Redesigning a nanobody against actin-depolymerizing factor 1

The most distinctive residue of this site is a tyrosine, the only aromatic side chain among the target residues that line it. It stands on a helix, with small and greasy neighbours close by and a mixture of acids, bases and polar groups beyond them. A binder therefore has to satisfy both greasy contacts and charged ones.

The target is actin-depolymerizing factor 1 from the grass family, Poaceae, possibly a single domain of it. Proteins of this family bind actin and help turn its filaments over. The binder is a nanobody, a single antibody domain that reaches its target mainly through three loops, CDR1, CDR2 and CDR3. Structures and outcomes alike are computed, not measured: the effect of each change is inferred from how a structure prediction model rates the interface.

Target sequence: MSNSASGMAVCDECKLKFLELKAKRSFRFIVFKINEKVQQVVVDRLGQPGESYDDFTACLPADECRYAVFDFDFVTDENCQKSKIFFISWAPDTSRVRSKMLYASSKDRFKRELDGIQVELQATDPSEMSMDIVKSRAL
Starting nanobody: EVQLVESGGGLVQAGESLRLSCAASGSISEYQNLGWYRQPPGKQREGVAAITSEGTTYYAESVKGRFAISKANAKNTVYLQMNSLRPEDTAVYYCKVSRNFISYWGQGTQVTVSS

Backbone model:
């Protein structure tokens, strides 16, 4: 492989759980984190199908970075039921600068492992990922 | 790096209006999120209103219908129109812009609403 300075490697579980979300809708969301001890992106939390967007945002740490995917269900202006898979980068202002840099530099490699992401959001606080913003990006 | 300067704060009576401005030292069209936050006395800073680069707005429930956020890209300025002010709106108001995991904050402007 090219060089060891690439972004973090991706644990196989991340890809497998994402495929379950995409193909079977087994999870409403998945939260991922970088485990620096093993230099990999790993699964942090699986969101059950009945959990809400509020449940998702509540599980994001106030002072630590995360990646996430969220299977967002919505109704269009024409009353059509639709869904889109969002990729969310959570980098709160109170998180460590080194962590923000690590997540920023690893993001593109991680996203390439998750085929089928339709919308990307980056948020440094909860108001930047409010439901109104999510809905606007879905439409 | 961008610098943000808020203005328009002051002392007003309940029921009155204020318009806050946030002047940026550089282009604001490059930021994904622009917003207003406030820190009431003795409390944590909380989000008040946000606007995306595409113009979509968000408001905290406590200010919906009373506050309006807007931006003028040509003037590199973000605005917060605050109507029907209440004593609980008393706070230092801050402007914030963000993109690419990085955010920039203004120094804040005091808003005091007396009953």
């Amino acid at each position: 492989m090219s060089n060891s300075a690439s972004g973090m490697a991706v644990c196989d579980e991340c890809k497998l759980k994402f495929l379950e979300l995409k193909a079977k809708r087994s999870f409403r969301f998945i939260v991922f984190k970088i485990n620096e001890k093993v230099q990999q992106v790993v699964v942090d939390r699986l969101g059950q199908p009945g959990e809400s967007y509020d449940d998702f945002t509540a599980c994001l740490p106030a002072d630590e970075c995360r990646y996430a995917v969220f299977d967002f269900d919505f109704v269009t202006d024409e009353n059509c039921q639709k869904s889109k898979i969002f990729f969310i980068s959570w980098a709160p202002d109170t998180s460590r600068v080194r962590s923000k840099m690590l997540y920023a530099s690893s993001k593109d490699r991680f996203k390439r492992e998750l085929d089928g992401i339709q919308v990307e959001l980056q948020a440094t606080d909860p108001s930047e990922m409010s439901m109104d913003i999510v809905k606007s990006r879905a439409l | 790096e961008v610098q943000l300067v808020e203005s328009g704060g002051g002392l007003v009576q309940a029921g009155e209006s204020l318009r806050l401005s946030c002047a940026a030292s550089g282009s604001i069209s490059e930021y994904q999120n622009l917003g207003w936050y406030r820190q009431p006395p003795g409390k944590q800073r909380e989000g008040v209103a946000a606007i995306t680069s595409e113009g979509t707005t968000y408001y905290a429930e406590s200010v919906k219908g009373r506050f309006a956020i807007s931006k003028a890209n040509a003037k590199n300025t973000v605005y917060l129109q605050m109507n029907s002010l209440r004593p609980e709106d008393t706070a230092v108001y801050y402007c914030k812009v963000s993109r690419n995991f990085i955010s920039y904050w203004g120094q804040g402007t005091q808003v005091t609403v007396s009953s």

Residues are numbered sequentially along each chain, not by an antibody scheme. The tyrosine is the target's Y103. Near it are V97, K100, M101 and A104 on helices, S89 and Q122 on strands, and A91 and D93 in loops. The rest of the site includes T124, D125, S127, E128, S130, D132, I133, S136 and R137. Each round changes the reference, the best design so far, and a replacement is carried forward only if the result is predicted to be better.

1. The first round makes two replacements together, T52D in CDR2 and K96L in CDR3. The model does not place the starting nanobody on the target with any confidence, so neither T52 nor K96 has a contact to describe. The model says the pair weakens the interface with the target, and the reference stays as it is. The new residues have no reliable contacts either, so the structures do not explain the result, and nothing separates the two replacements.

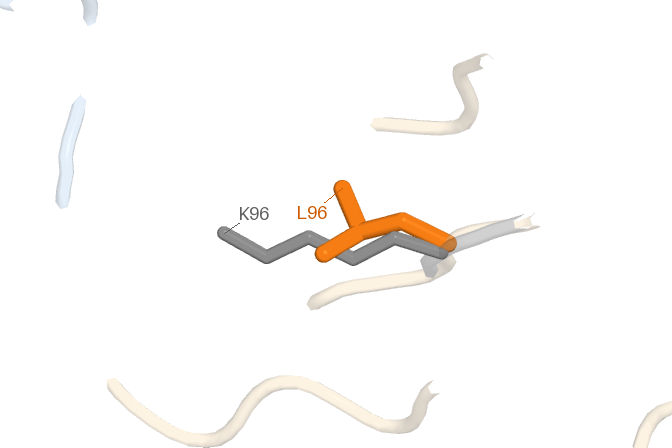
Close-up of K96L, the old binder laid onto the new pose, with the old side chain gray and the new one orange; target residues would be blue, but none is close enough to be drawn. Each close-up shows one of several predicted models, with close polar atoms joined by dashes; the discussion ignores those that don't recur across predictions.

2. This round tries N100H, in the middle of CDR3. The reference is still the starting design, so N100 has no dependable contact. Entry type: variant. Change: N100H. Predicted verdict: destabilizing for binding. The reference is kept. Histidine is bulkier than asparagine and has a ring, but with no trustworthy placement before or after, the contacts give no reason for the loss.

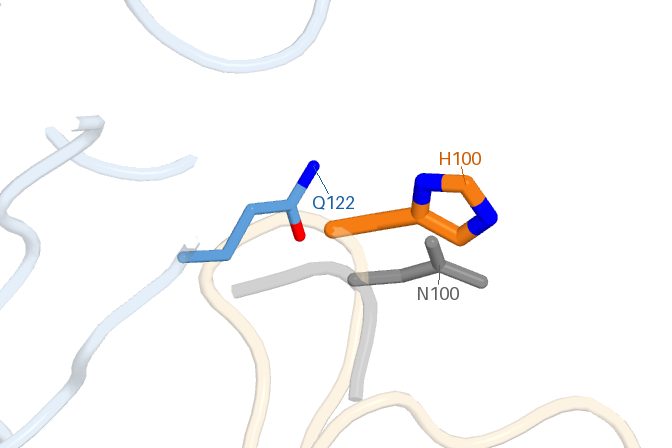
Close-up of N100H, with the target's Q122 drawn.

3. The replacement is Y58S, near the end of CDR2, where a large aromatic side chain gives way to a very small polar one. Y58 has no reliable contact in the reference. In the model's ranking, the binder bearing Y58S outperforms the running best by a large margin and becomes the new reference. The nanobody now settles into a defined pose, in which S58 hydrogen-bonds to the target's S130. A likely reason is size: serine may let CDR2 come close where tyrosine is too bulky.

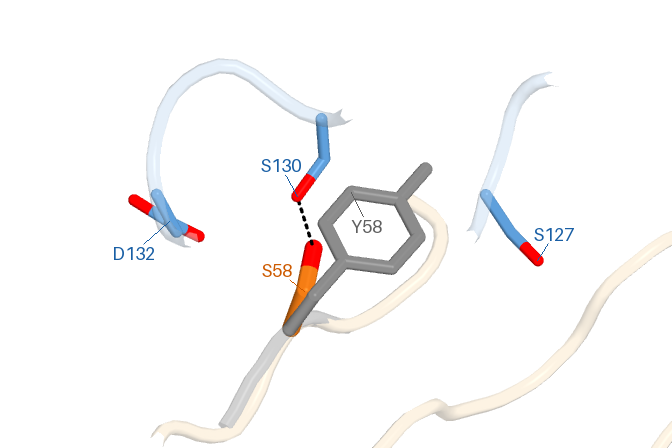
Close-up of Y58S, with the target's S127, S130 and D132 drawn.

4. The same position changes again, this time by S58D. In the reference, S58 holds its hydrogen bond to the target's S130. Predicted binding to the target is what is examined for the S58D variant, and the result is a large loss relative to the running best. S58 stays. The model no longer finds a dependable pose, and the bond to S130 goes with it. Aspartate is still small and polar but carries a negative charge, which probably sits badly near the target's own acid, D132.

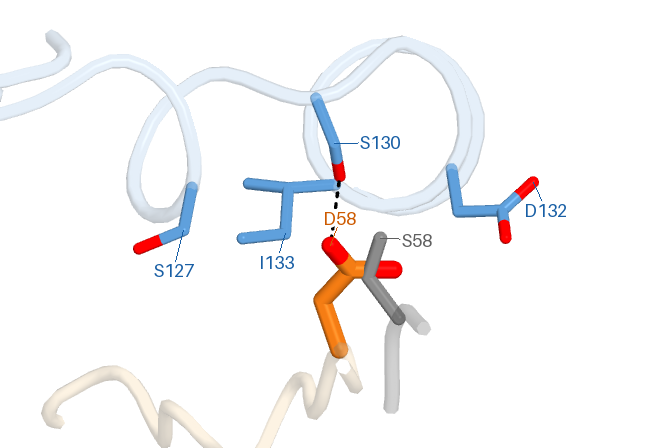
Close-up of S58D, with the target's S127, S130, D132 and I133 drawn.

5. S98G removes a side chain from CDR3. In the reference, S98 hydrogen-bonds to the target's E128. Benchmarked against the running best, the S98G variant is predicted to rank far lower for binding, so S98 is retained. G98 merely grazes Q122, and its neighbours rearrange. The binder's Y37 trades its hydrogen bond with S127 for one with E128, N100 picks up contacts with A104 and K107, F101 leaves K107, and S103 loses its hydrogen bond to D93. Glycine has no side chain with which to replace serine's bond, which may be part of the cost.

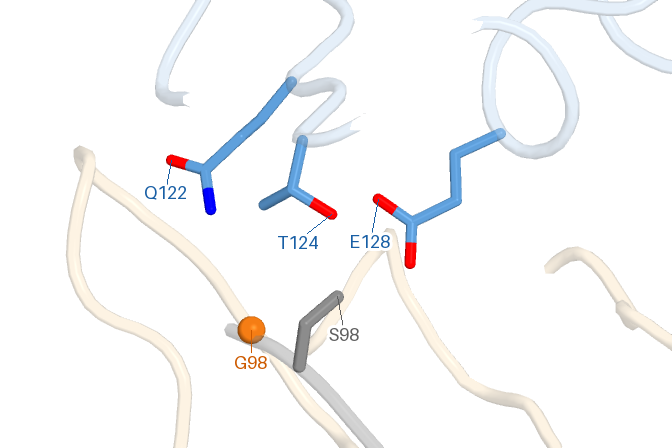
Close-up of S98G, with the target's Q122, T124 and E128 drawn.

6. The replacement is T52V in CDR2, a swap of similar size that gives up a hydroxyl group. T52 rests against the target's I133. The model says T52V weakens the interface substantially, and T52 remains in the reference. V52 rests against I133 just as threonine did, so the listed contacts do not account for so large a drop.

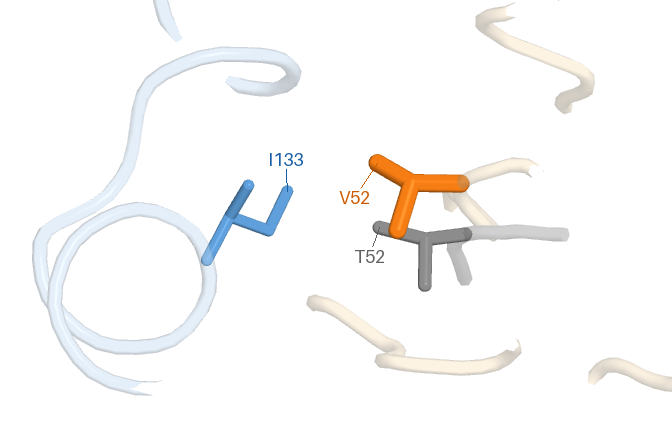
Close-up of T52V, with the target's I133 drawn.

7. Two adjacent CDR3 residues change together, N100G and F101K. In the reference, the backbone of N100 hydrogen-bonds to the target's Q122, while F101 lies against S89, A91, Y103, A104, K107 and Q122. Entry type: variant. Change: N100G with F101K. Predicted verdict: strongly destabilizing for binding. The reference is unchanged, and the variant has no dependable pose. Lysine puts a positive charge where a greasy ring had been, close to the target's K107, which is a plausible cause, but the pair does not show how much either replacement contributes.

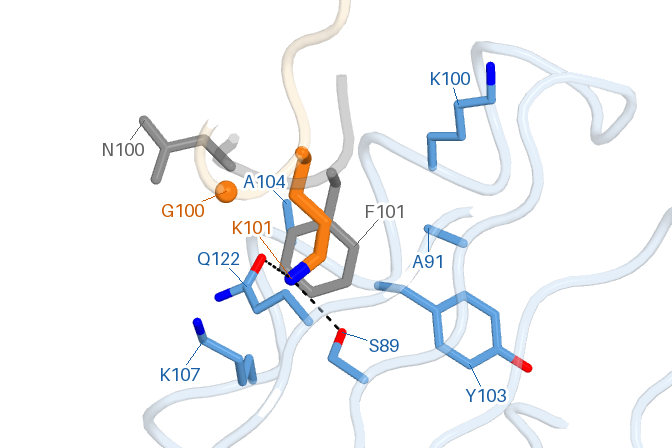
Close-up of F101K and N100G, with the target's S89, A91, K100, Y103, A104, K107 and Q122 drawn.

8. Q32L is in CDR1, where Q32 makes no lasting contact with the target. The binder bearing Q32L underperforms the running best by a wide margin in the model's ranking, so Q32 is kept. L32 does gain a contact, lying against the target's Q122. A greasy side chain beside a polar one is a poor match, which may be why the added contact does not help.

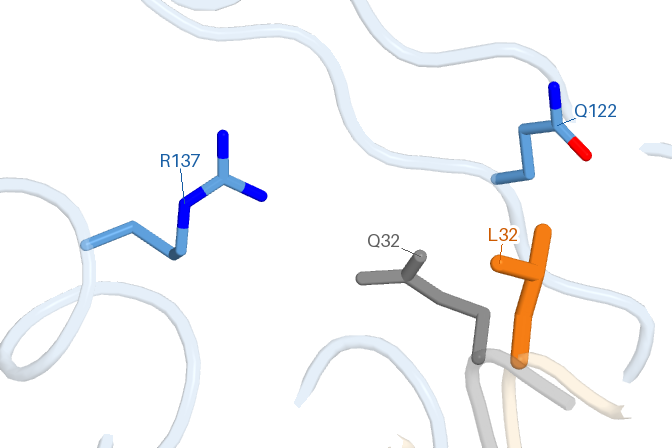
Close-up of Q32L, with the target's Q122 and R137 drawn.

9. R99Y exchanges a positive charge in CDR3 for an aromatic ring. R99 makes only a marginal contact with the target's Q122. Predicted binding to the target is what is examined for the R99Y variant, and the result is a loss relative to the running best. R99 stays. Y99 has no lasting contact, and the binder's Y37 loses its hydrogen bond to S127. That lost bond may contribute, though the contacts offer no firm explanation.

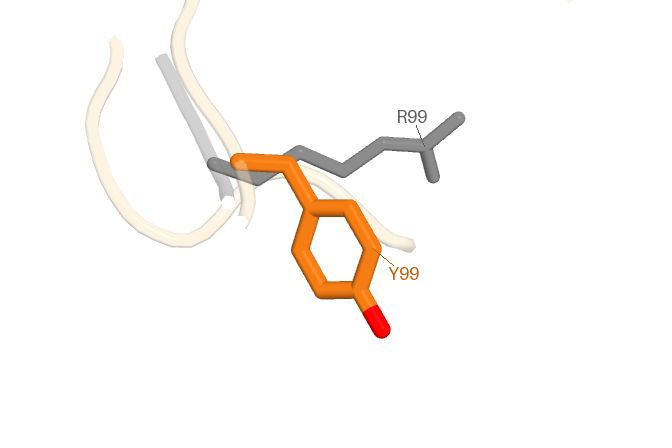
Close-up of R99Y, with no target residue close enough to be drawn.

10. K96M keeps a long side chain at the start of CDR3 but removes its charge. K96 forms salt bridges with the target's D93, D125 and E128, and a hydrogen bond with T124. Benchmarked against the running best, the K96M variant is predicted to rank far lower for binding, and K96 is kept. The model loses its dependable pose. Methionine has no charge with which to answer three acids, and that is the likely reason.

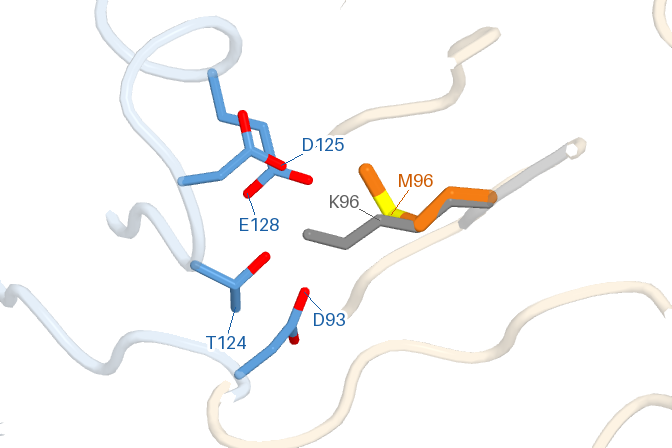
Close-up of K96M, the variant laid onto the earlier design's pose, with the target's D93, T124, D125 and E128 drawn.

11. F101L trades an aromatic ring for a smaller greasy side chain. F101 touches the target's S89, A91, Y103, A104, K107 and Q122. The model says F101L strengthens the interface with the target, and the variant becomes the reference. L101 keeps all of those neighbours except K107. Perhaps the more compact side chain fits better among the small residues S89, A91 and A104.

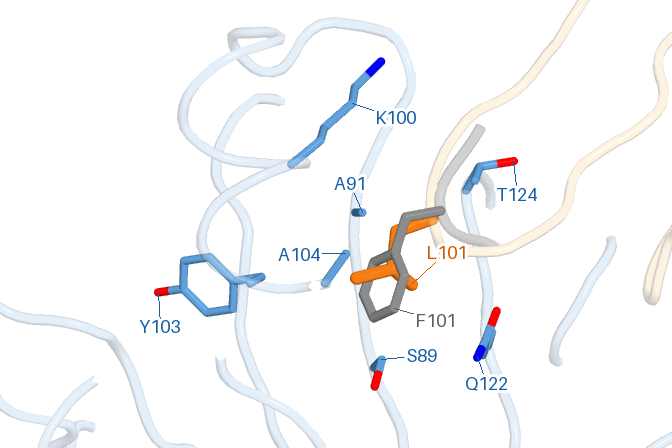
Close-up of F101L, with the target's S89, A91, K100, Y103, A104, Q122 and T124 drawn.

12. Q32L returns, now alongside L101. In this reference Q32 just reaches the target's Q122. Entry type: variant. Change: Q32L. Predicted verdict: strongly destabilizing for binding. Q32 stays in place. L32 again makes fuller contact with Q122, and the same mismatch between greasy and polar side chains remains the likeliest reason.

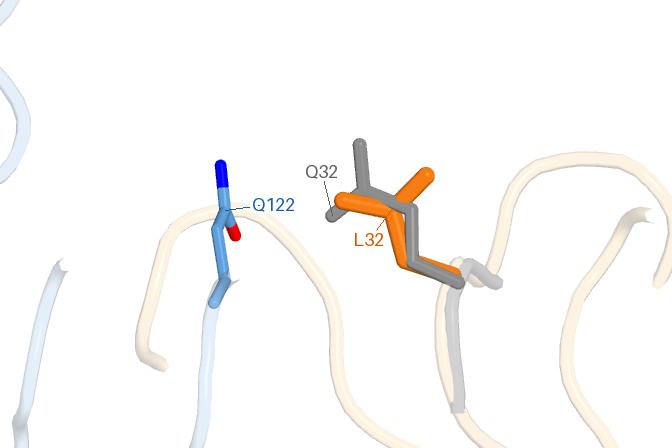
Close-up of Q32L, with the target's Q122 drawn.

13. I102F puts an aromatic ring next to L101. I102 touches only the target's K100. The binder bearing I102F outperforms the running best in the model's ranking and becomes the reference. F102 reaches V97 and M101 as well as K100, and S58 gains a hydrogen bond to D132. The larger ring probably covers more of this partly greasy helix surface.

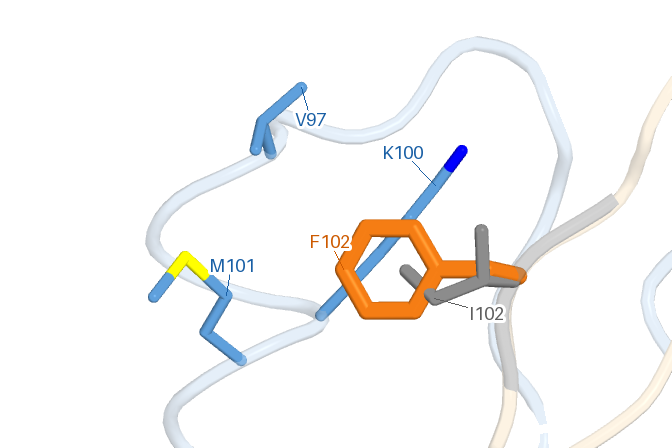
Close-up of I102F, with the target's V97, K100 and M101 drawn.

14. T56S trims one methyl group from CDR2. T56 lies against the target's I133 and S136 and hydrogen-bonds to S136. Predicted binding to the target is what is examined for the T56S variant, and the result is approximate parity with the running best, so T56 is kept. S56 retains the hydrogen bond but not the greasy contact. Elsewhere, the binder's E54 forms a salt bridge with R137 and K64 forms one with D132, while S58 loses its bond to D132. These gains and losses may roughly cancel.

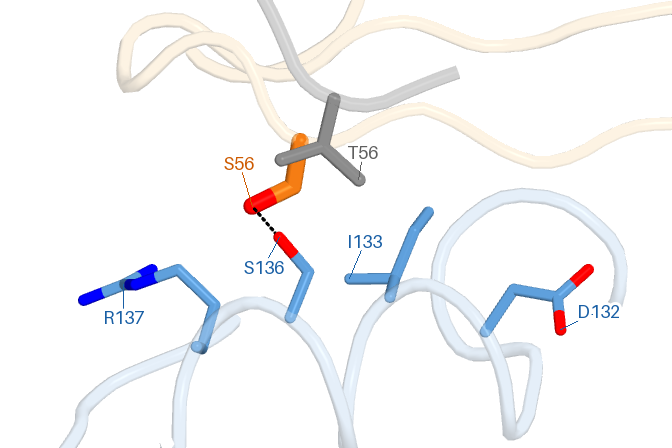
Close-up of T56S, with the target's D132, I133, S136 and R137 drawn.

15. Two CDR2 neighbours change together, T56A and T57I. T56 has the contacts just described, and T57 only brushes the target's D132. Benchmarked against the running best, the double variant is predicted to rank higher for binding, and both replacements are carried into the reference. A56 sits against I133 and R137, and I57 lightly meets D132 and I133. The salt bridges from E54 to R137 and from K64 to D132 appear here too, while S58 loses its bond to D132 and S98 its bond to E128. Extra greasy contact near I133 may help, but the two replacements cannot be credited separately.

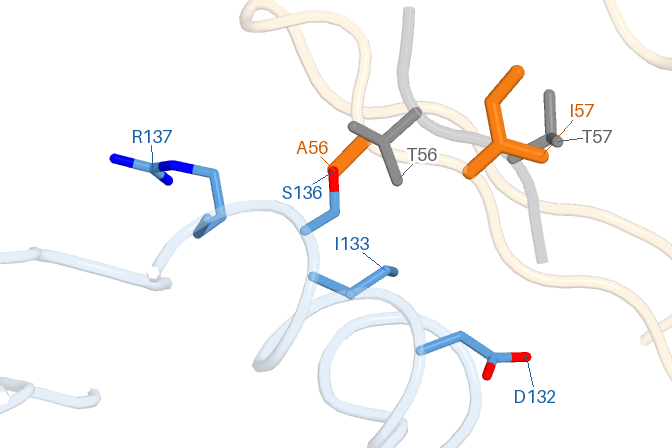
Close-up of T56A and T57I, with the target's D132, I133, S136 and R137 drawn.

This last reference is the best design overall. It carries Y58S, F101L, I102F, T56A and T57I, and is predicted to bind far better than the starting nanobody.

Final nanobody: EVQLVESGGGLVQAGESLRLSCAASGSISEYQNLGWYRQPPGKQREGVAAITSEGAISYAESVKGRFAISKANAKNTVYLQMNSLRPEDTAVYYCKVSRNLFSYWGQGTQVTVSS

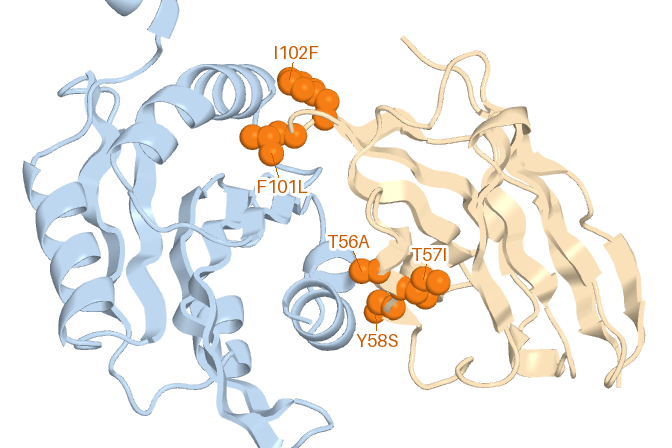
The whole final complex, with the target pale blue, the binder pale orange, and the side chains that differ from the start shown as orange spheres.

What this target wants from a binder, as far as the predictions go, is a greasy CDR3 tip flanked by well-placed charges. At position 101 they favor a compact greasy side chain, leucine over phenylalanine, to sit beside Y103; lysine there fared badly, though only alongside N100G. At 102 they favor a broad aromatic ring against V97, K100 and M101. At 96 they favor lysine, whose charge answers the acids D93 and D125; both uncharged substitutes did worse, although leucine was tried only together with T52D.

In CDR2, position 58 calls for something small, polar and uncharged: serine was favored over both bulky tyrosine and acidic aspartate. Threonine is the safer choice at 52, for reasons the contacts do not reveal. Positions 56 and 57 favor alanine and isoleucine as a pair. E54 and K64 were never varied, but their salt bridges with R137 and D132 look worth keeping.

Elsewhere, the predictions advise against leucine at 32, glycine at 98 and tyrosine at 99. The serine at 98 matters even though its bond to E128 is absent from the final model, so that bond cannot be the whole story. The broader caution is that an added contact is not always a gain, as leucine at 32 showed twice: the chemistry on both sides has to match.